# Reading a mixed surface: nanobody mutations against a SLAP domain

How do you grip a surface that is greasy in one spot and charged in the next? The target is a SLAP domain-containing protein from Alkalibacillus, and the site offers exposed tryptophans and aliphatic side chains interspersed with lysines, an arginine, an aspartate and histidines. A binder needs nonpolar bulk for the first group and well-placed polar groups for the second, without putting either in the wrong place.

The binder is a nanobody. The structures and binding changes here are all computed by a model, not measured, so whether any of these designs really binds is unknown.

Target sequence: MQRLMFEPKWDKTIADQDRKWIKAQFNQLIFADDSSIQFTILKHAYNHRNHLLVTVLIHNLSDQPVRLDSTIIDWANQATGTFTVPIDIQAKHSMPWTFIFTDYKTPIDEDDELVIRGWCKKS

Starting nanobody: QVQLQESGGGLVEAGGSLRLSCLGSGLSAIWIEAGWFRQAPGKEREFVASIDWQIDDTNYADSVKGRFTISRDNAKNTVYLQMSSLKPEDTAVYYCAGDFALTPDVWGQGTQVTVSS

Predicted structure:
């Protein structure tokens, strides 16, 4: 059974209203897929620097903890970035997170999905 | 709900130093990225420095590289701008900006920095 978790800073800081909203979004989801990592987009916004902020649920659908380290993530053909999430996402847990994309094309098609394209393993 | 408050501005002689602080407060104040911007009278607001809150990756405008340092304190929800070797052309109102997980594009009201020759 998939469960919702929060990164410690999120858990300490998030307002009750926002926590409830995220739980509601999570509770509507049905997982019927064999991928180990999936994303659900909750919302997106632009800031004054024309950065695209995308808040997602990261779903670890596998039986082991997963850490996203220097992971290349695309939003279809419209946005790409390399990201590190600083904690393990527990097995069968979903966690909210916000990615910032600085390299993207407008307009964004809200129906497109985020996908992992690879890893940028450089030290 | 999320608010930013700058402090530490003032008058300083050329060659001097100042440290600006930006306190983030309020509900759901989950920092994603923080930045400093400045605006001199009659000029457009310009980027000064930014920090990716999650991995400590920093970026600087060329005009301030080597003289200014952005940093953060997670326990205090505070971003700093250490300014050294100040020049008259650094005179401006300095603004803190923050992008938070559920609230992007939050701005402080600004703090005046004046560098006299």

Residues are numbered sequentially along each chain, not by an antibody scheme. On the target, Trp10, Ile14, Trp21, Ile22, Trp97 and Ile100 supply much of the nonpolar surface, while Lys9, Asp18, Lys43, Asn47, His48 and Arg49 supply polar character. The starting design is the first reference, and each variant is compared with the reference of the moment.

## Leu27Gly + Ser28Met + Ile30Tyr

Problem: Three CDR1 residues change at once. In the reference, Leu27 rests on target Ala15, Ser28 hydrogen-bonds to Asp18 and to the backbones of Thr13 and Ala15, and Ile30 covers Trp10 and Thr13. Tell me if Leu27Gly + Ser28Met + Ile30Tyr compromises predicted binding.

Solution: Yes, and the predicted loss is large, so the reference stands. Gly27 has no steady target contact, Met28 keeps only a backbone pairing with Ala15, and Tyr30 lies on Lys9 and Trp10. The loss of Ser28's polar contacts may contribute, but the three mutations can't be separated here.

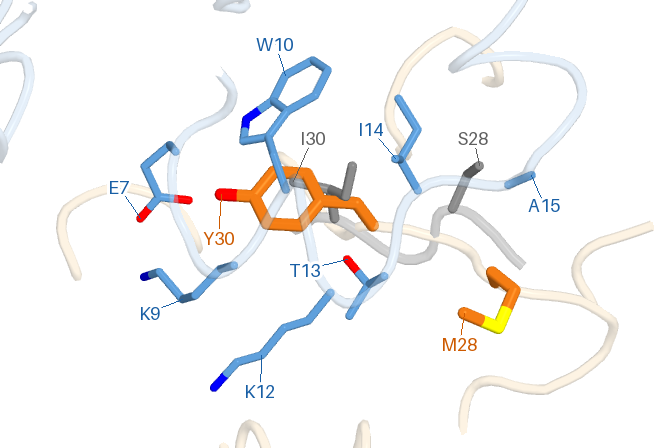
Close-up of Ile30Tyr and Ser28Met near target residues Trp10, Thr13, Ile14 and Ala15, with the old side chains gray, the new ones orange and the target blue. Throughout, dashed lines are the polar contacts of just the one model drawn; some don't hold up in repeat predictions, and the text doesn't count them.

## Ala97Met

Problem: Ala97, at the start of CDR3, makes only slight contact with target His48. Methionine is longer and nonpolar. Tell me whether the Ala97Met variant is predicted to gain or lose affinity for the target.

Solution: Neither; predicted affinity is about the same, and the reference keeps Ala97. Met97 does settle against His48, and the binder's Pro104 picks up Asn47. Why these added contacts bring no benefit isn't clear from the model.

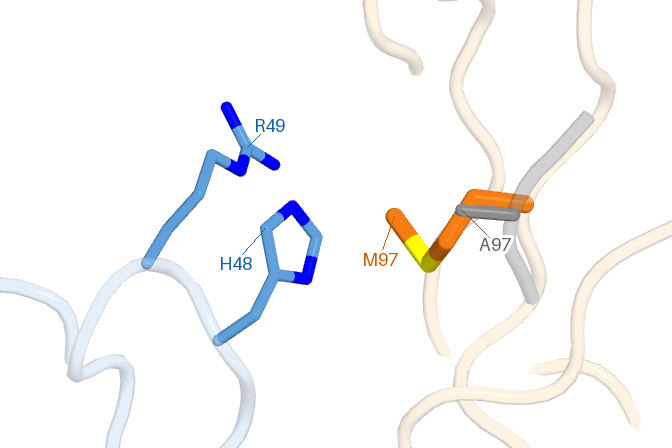
Close-up of Ala97Met beside target residues His48 and Arg49.

## Ile30Phe

Problem: Here the CDR1 residue Ile30, which sits on target Trp10 and Thr13, is changed alone, to a flat aromatic ring. Is Ile30Phe expected to increase the affinity of the binder for the target?

Solution: No; a decrease is expected, and the reference is unchanged. Phe30 touches more of the target, reaching Lys9, Trp10, Thr13 and Ile14. Meanwhile Leu27 comes off Ala15, and Ser28 loses its hydrogen bonds to the backbones of Thr13 and Ala15. The bulkier ring probably costs more in neighboring contacts than it earns.

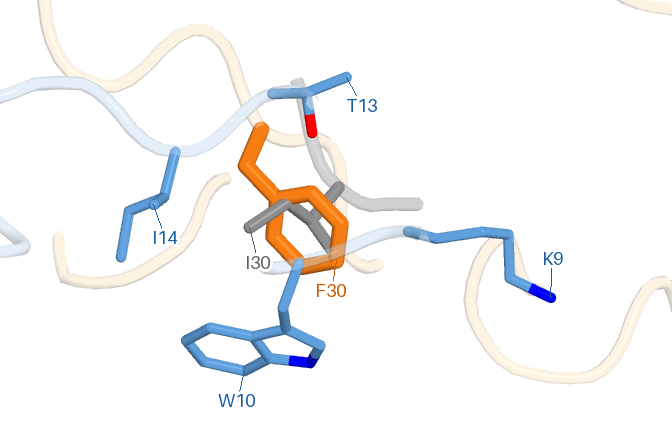
Close-up of Ile30Phe with target residues Lys9, Trp10, Thr13 and Ile14.

## Leu102Phe

Problem: In CDR3, Leu102 lies against target Ile14 and Asp18. I'm tempted to drop Leu102Phe from the panel. Would that mean missing a variant with better predicted binding?

Solution: Yes, keep it; it is predicted to bind better, and Phe102 enters the reference. The ring touches Trp10, Ile14, Asp18 and Ile22, although neighboring Ala101 gives up a backbone hydrogen bond to Thr98. A larger nonpolar side chain likely covers more of this largely greasy patch.

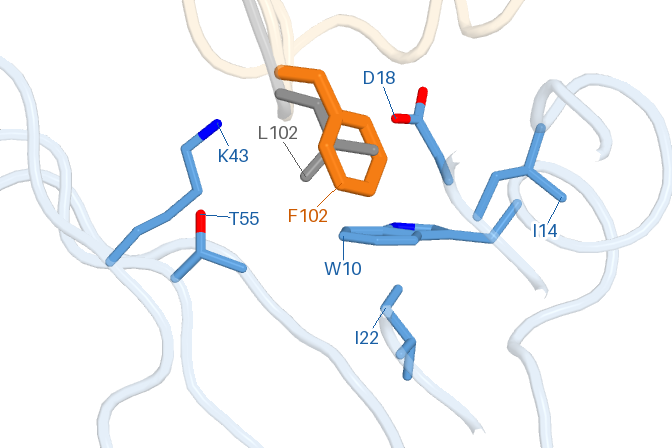
Close-up of Leu102Phe with target residues Trp10, Ile14, Asp18, Ile22, Lys43 and Thr55.

## Ala101Leu

Problem: Next door in CDR3, Ala101 touches target Trp10 with its small methyl group. In a hypothetical where the reference acquires Ala101Leu, which direction would predicted binding move?

Solution: Upward, most likely, so the reference now carries Leu101 and Phe102. Leu101 covers both Trp10 and Ile14. Phe102 leaves those two residues and gains Lys43 and Thr55. The extra nonpolar reach of leucine plausibly explains the improvement.

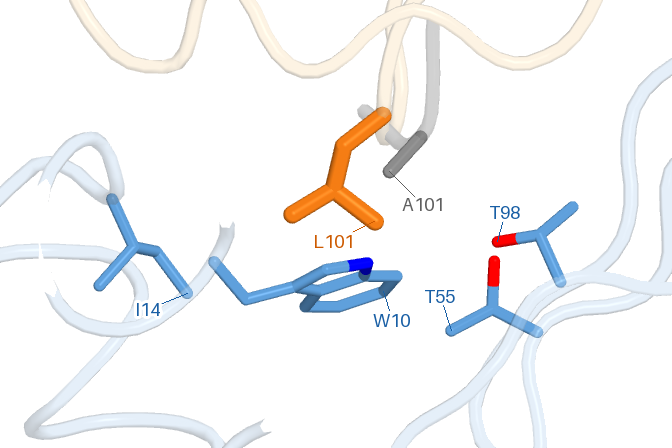
Close-up of Ala101Leu with target residues Trp10, Ile14, Thr55 and Thr98.

## Ile30Val

Problem: Back in CDR1, Ile30 now touches target Trp10, Thr13 and Ile14. Valine is the same kind of side chain, one carbon shorter. Tell me if Ile30Val compromises predicted binding.

Solution: No, predicted binding is essentially intact, and the reference keeps Ile30. Val30 stays on Trp10 and Ile14. Ala29 forms backbone hydrogen bonds with Thr13, while Ser28 loses its bonds to Asp18 and the Ala15 backbone. A small aliphatic group seems sufficient here, with the neighboring gains and losses roughly offsetting.

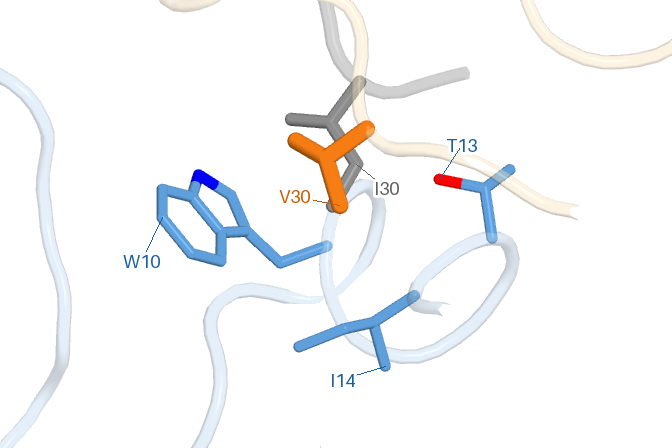
Close-up of Ile30Val with target residues Trp10, Thr13 and Ile14.

## Phe102Leu

Problem: This mutation puts the original leucine back at 102, now with Leu101 beside it. Phe102 currently touches target Asp18, Trp21, Lys43 and Thr55. Tell me whether the Phe102Leu variant is predicted to gain or lose affinity for the target.

Solution: It loses affinity, by a wide predicted margin, and Phe102 stays in the reference. Leu102 keeps Asp18 and adds a backbone hydrogen bond to Lys43, but no longer covers Trp21 or Thr55. The smaller side chain probably leaves nonpolar surface uncovered.

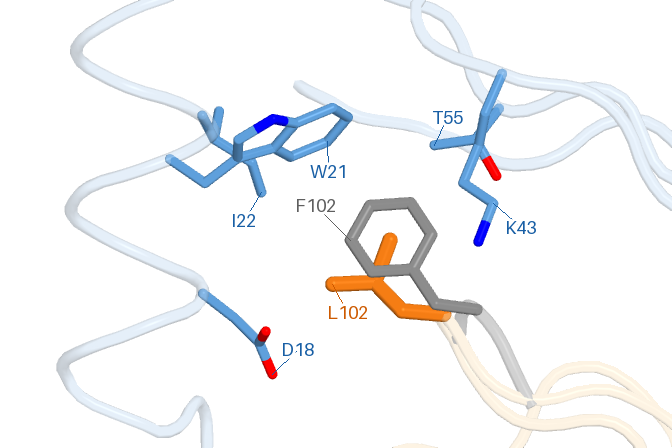
Close-up of Phe102Leu with target residues Asp18, Trp21, Ile22, Lys43 and Thr55.

## Ser28Val

Problem: In CDR1, the Ser28 side chain hydrogen-bonds to target Asp18 and to the backbone of Ala15. Valine is similar in size but nonpolar. Is Ser28Val expected to increase the affinity of the binder for the target?

Solution: No; a decrease is expected, and the reference keeps Ser28. Val28 only grazes Thr13, and Leu27 loses Ala15. New hydrogen bonds from Glu33 to Asn47 and from Gln54 to Trp10 don't make up the difference. Valine's side chain can't hydrogen-bond, which likely matters beside an aspartate.

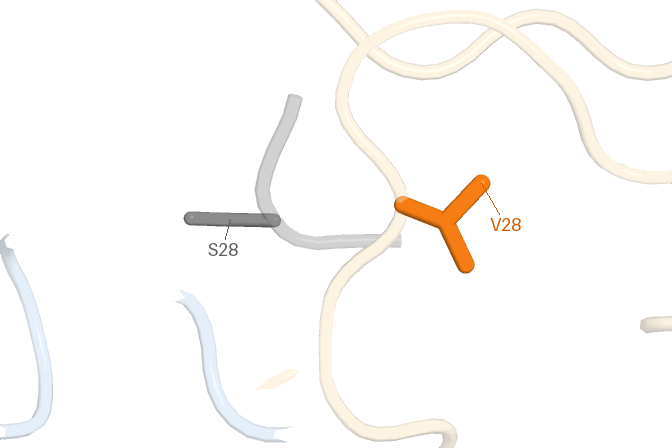
Close-up of Ser28Val, with the old binder laid onto the new pose and no target residue close enough to be drawn.

## Leu101Gln

Problem: Leu101 in CDR3 covers target Trp10 and Ile14. Glutamine is similar in length but polar. I'm tempted to drop Leu101Gln from the panel. Would that mean missing a variant with better predicted binding?

Solution: No, drop it; predicted binding declines sharply, and Leu101 remains. Gln101 still touches Trp10 and gains a hydrogen bond to Thr98, but it leaves Ile14. Phe102 moves onto Trp10 and Ile14, losing Trp21 and Lys43. A polar side chain is probably a poor match for this nonpolar spot.

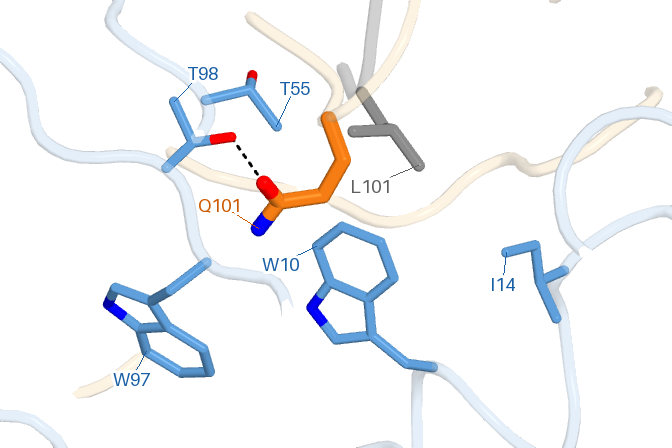
Close-up of Leu101Gln with target residues Trp10, Ile14, Thr55, Trp97 and Thr98.

## Ile32Asn

Problem: Ile32, in CDR1, sits on target Thr98 and Ile100. In a hypothetical where the reference acquires Ile32Asn, which direction would predicted binding move?

Solution: Downward, most likely, so Ile32 stays. Asn32 holds on to Thr98 but not Ile100, and Glu33 also leaves Ile100 while gaining a hydrogen bond to Asn47. Swapping a greasy side chain for a polar one beside an isoleucine is the likely cost.

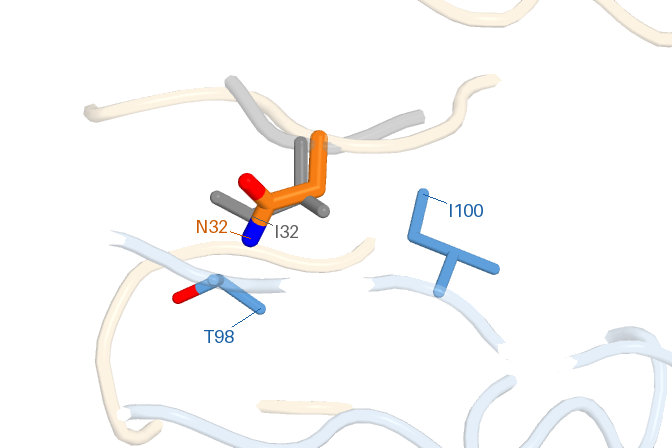
Close-up of Ile32Asn with target residues Thr98 and Ile100.

## Ile30Val + Asp99Val + Thr103Arg

Problem: Ile30 covers target Trp10, Thr13 and Ile14. In CDR3, Asp99 hydrogen-bonds to Asn47 and also touches Leu53, while Thr103 has no steady target contact. Tell me if Ile30Val + Asp99Val + Thr103Arg compromises predicted binding.

Solution: It doesn't; it strengthens it, by prediction, and all three mutations join the reference. Val30 stays on Trp10 and Ile14, Val99 stays on Asn47 and Leu53, and Arg103 still finds no steady partner. Glu33 gains a hydrogen bond to Asn47. Val99 may suit Leu53 better than a charged aspartate, but the contributions of Asp99Val and Thr103Arg aren't separated.

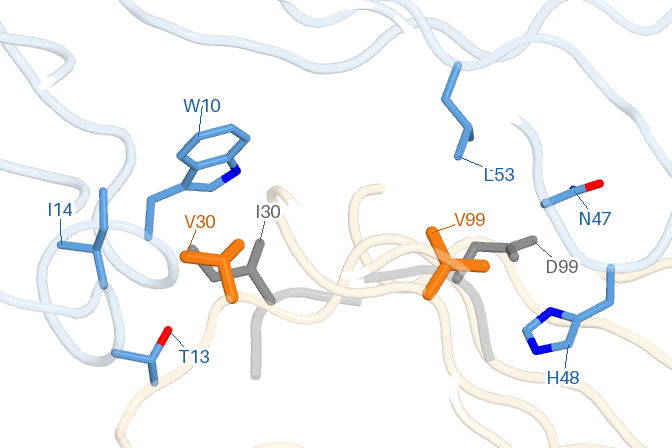
Close-up of Ile30Val and Asp99Val with target residues Trp10, Thr13, Ile14, Asn47, His48 and Leu53.

## Ala29Val + Leu101Gly + Phe102Tyr

Problem: Ala29 in CDR1 makes backbone hydrogen bonds with target Thr13. Leu101 covers Trp10 and Ile14, and Phe102 spans Asp18, Trp21, Ile22, Lys43 and Thr55. Tell me whether the Ala29Val + Leu101Gly + Phe102Tyr variant is predicted to gain or lose affinity for the target.

Solution: It loses affinity, with a large predicted drop, and none of the three is kept. The modelled pose shifts: Val29 lacks the Thr13 hydrogen bonds, Gly101 has no steady contact, and Tyr102 loses Ile22 and Thr55. Removing leucine's nonpolar side chain probably hurts, though the combination hides each mutation's share.

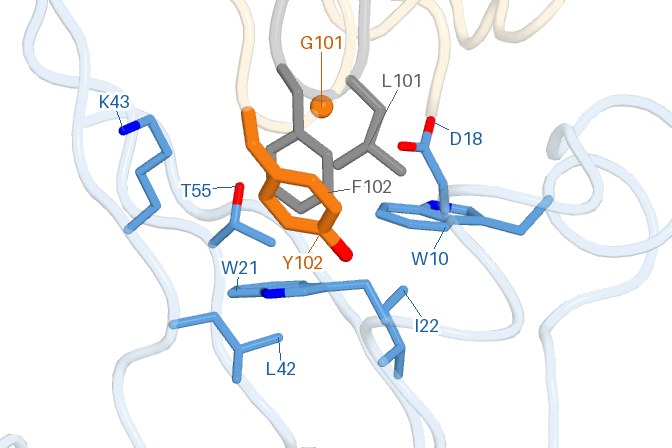
Close-up of Phe102Tyr and Leu101Gly with target residues Trp10, Asp18, Trp21, Ile22, Lys43 and Thr55.

## Val30Tyr

Problem: Val30 in CDR1 now sits on target Trp10 and Ile14. Tyrosine brings a ring and a hydroxyl. Is Val30Tyr expected to increase the affinity of the binder for the target?

Solution: No; a decrease is expected, and Val30 stays. Tyr30 touches Lys9 and Trp10 and hydrogen-bonds to Trp10, but leaves Ile14. Ala29 loses a backbone hydrogen bond to Thr13, and Glu33 leaves Ile100. As with phenylalanine here, the ring's bulk appears to disturb its surroundings.

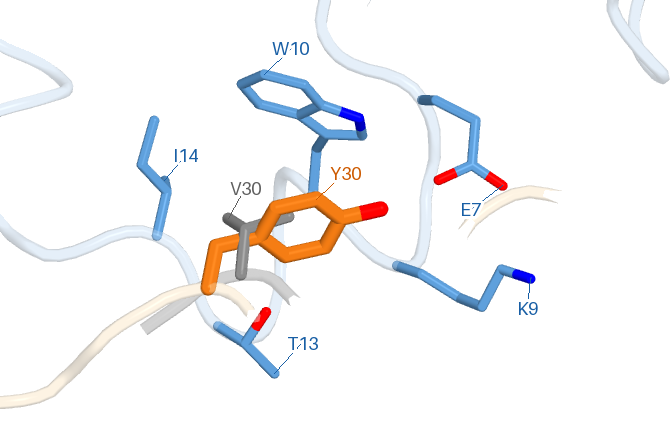
Close-up of Val30Tyr with target residues Lys9, Trp10, Thr13 and Ile14.

## Phe102Leu, in the updated reference

Problem: The same swap can behave differently in a new background. Phe102 now touches target Asp18, Trp21, Ile22, Lys43 and Thr55. I'm tempted to drop Phe102Leu from the panel. Would that mean missing a variant with better predicted binding?

Solution: No, drop it; predicted binding declines, and the reference keeps Phe102. Leu102 retains Asp18, Trp21 and Lys43 but loses Ile22 and Thr55. Again, the smaller side chain likely covers too little.

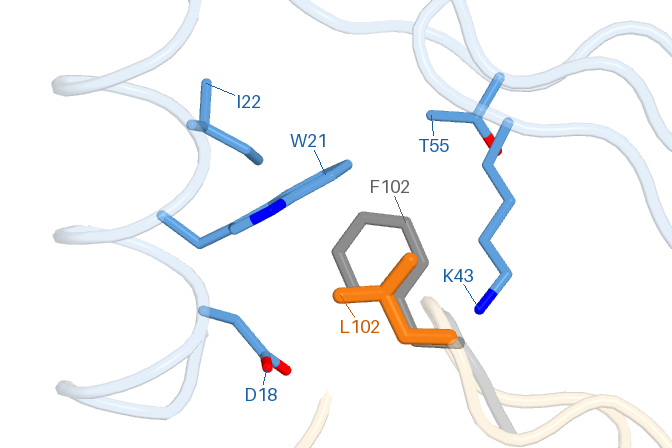
Close-up of Phe102Leu in the updated reference, with target residues Asp18, Trp21, Ile22, Lys43 and Thr55.

## Ala29Gln

Problem: Ala29 in CDR1 meets target Thr13 through backbone hydrogen bonds, not its side chain. In a hypothetical where the reference acquires Ala29Gln, which direction would predicted binding move?

Solution: Probably nowhere; it stays about flat, and Ala29 is retained. Gln29 keeps the same backbone hydrogen bonds, and its side chain adds no steady contact of its own, which likely explains the lack of change.

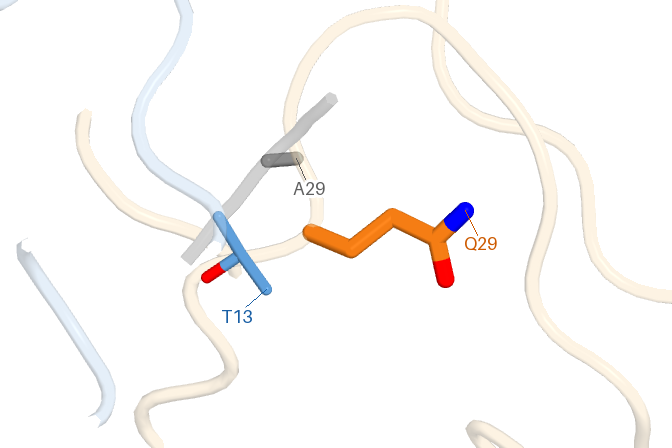
Close-up of Ala29Gln beside target residue Thr13.

## Ile55Thr

Problem: Ile55 in CDR2 rests on target Pro86. Threonine is smaller and more polar. Tell me if Ile55Thr compromises predicted binding.

Solution: No, predicted binding is about the same, and the reference keeps Ile55. Thr55 drops Pro86 and makes only slight contact with Thr84. The Pro86 contact probably contributes little.

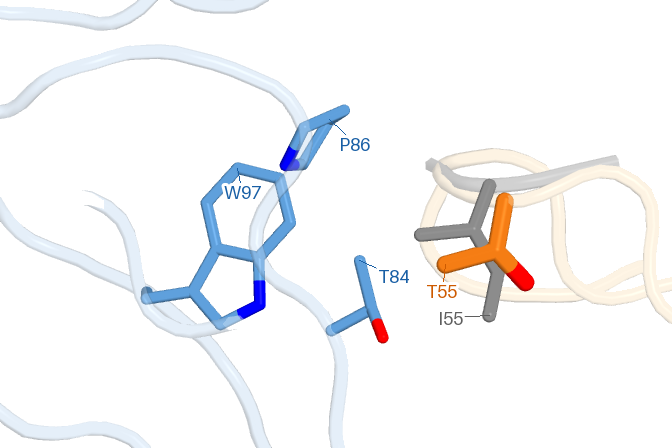
Close-up of Ile55Thr with target residues Thr84, Pro86 and Trp97.

## The best design overall

The best design carries Ile30Val, Asp99Val, Ala101Leu, Leu102Phe and Thr103Arg, and its predicted binding is far better than the starting nanobody's.

Final nanobody: QVQLQESGGGLVEAGGSLRLSCLGSGLSAVWIEAGWFRQAPGKEREFVASIDWQIDDTNYADSVKGRFTISRDNAKNTVYLQMSSLKPEDTAVYYCAGVFLFRPDVWGQGTQVTVSS

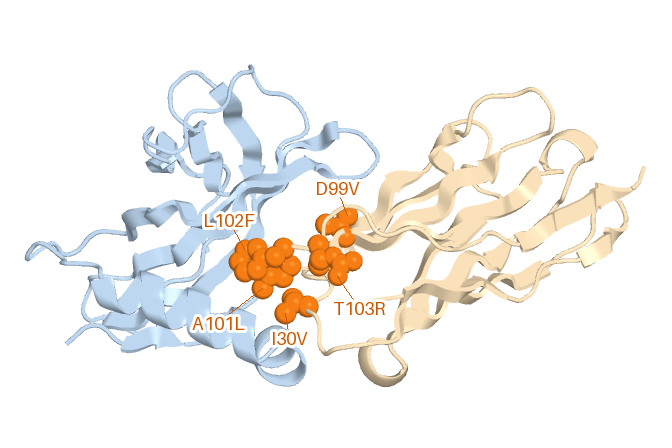
The whole final complex, with the target pale blue, the binder pale orange and the side chains that differ from the start shown as orange spheres.

## What this target wants from a binder

The predictions favor a nonpolar CDR3 tip. Position 102 wants phenylalanine, which spans target Asp18, Trp21, Ile22, Lys43 and Thr55; leucine does worse in both backgrounds. Tyrosine was tried there only in combination, so it remains unresolved. Position 101 wants leucine on Trp10 and Ile14. Alanine is too small and glutamine too polar.

In CDR1, position 30 favors a compact aliphatic residue, with valine and isoleucine about equal; phenylalanine and tyrosine both do worse. Position 32 favors isoleucine near Ile100 over asparagine. Serine beats valine at 28, but its side-chain hydrogen bonds are absent from the final model, so that lesson may depend on the background. Position 29 works through its backbone and accepts glutamine.

Positions 97 and 55 look tolerant of the single swaps tried. Valine at 99 and arginine at 103 arrived together, so their separate value is open. Polar contacts from Glu33 to Asn47 and from Asp105 to His48 also appear in the final model, though neither binder residue was varied.

What to avoid, then, is polarity where CDR3 meets Trp10 and Ile14, a shrunken side chain at 102, and a bulky ring at 30. More contacts alone are not a reliable guide: Ile30Phe gains several and is still predicted to bind less well.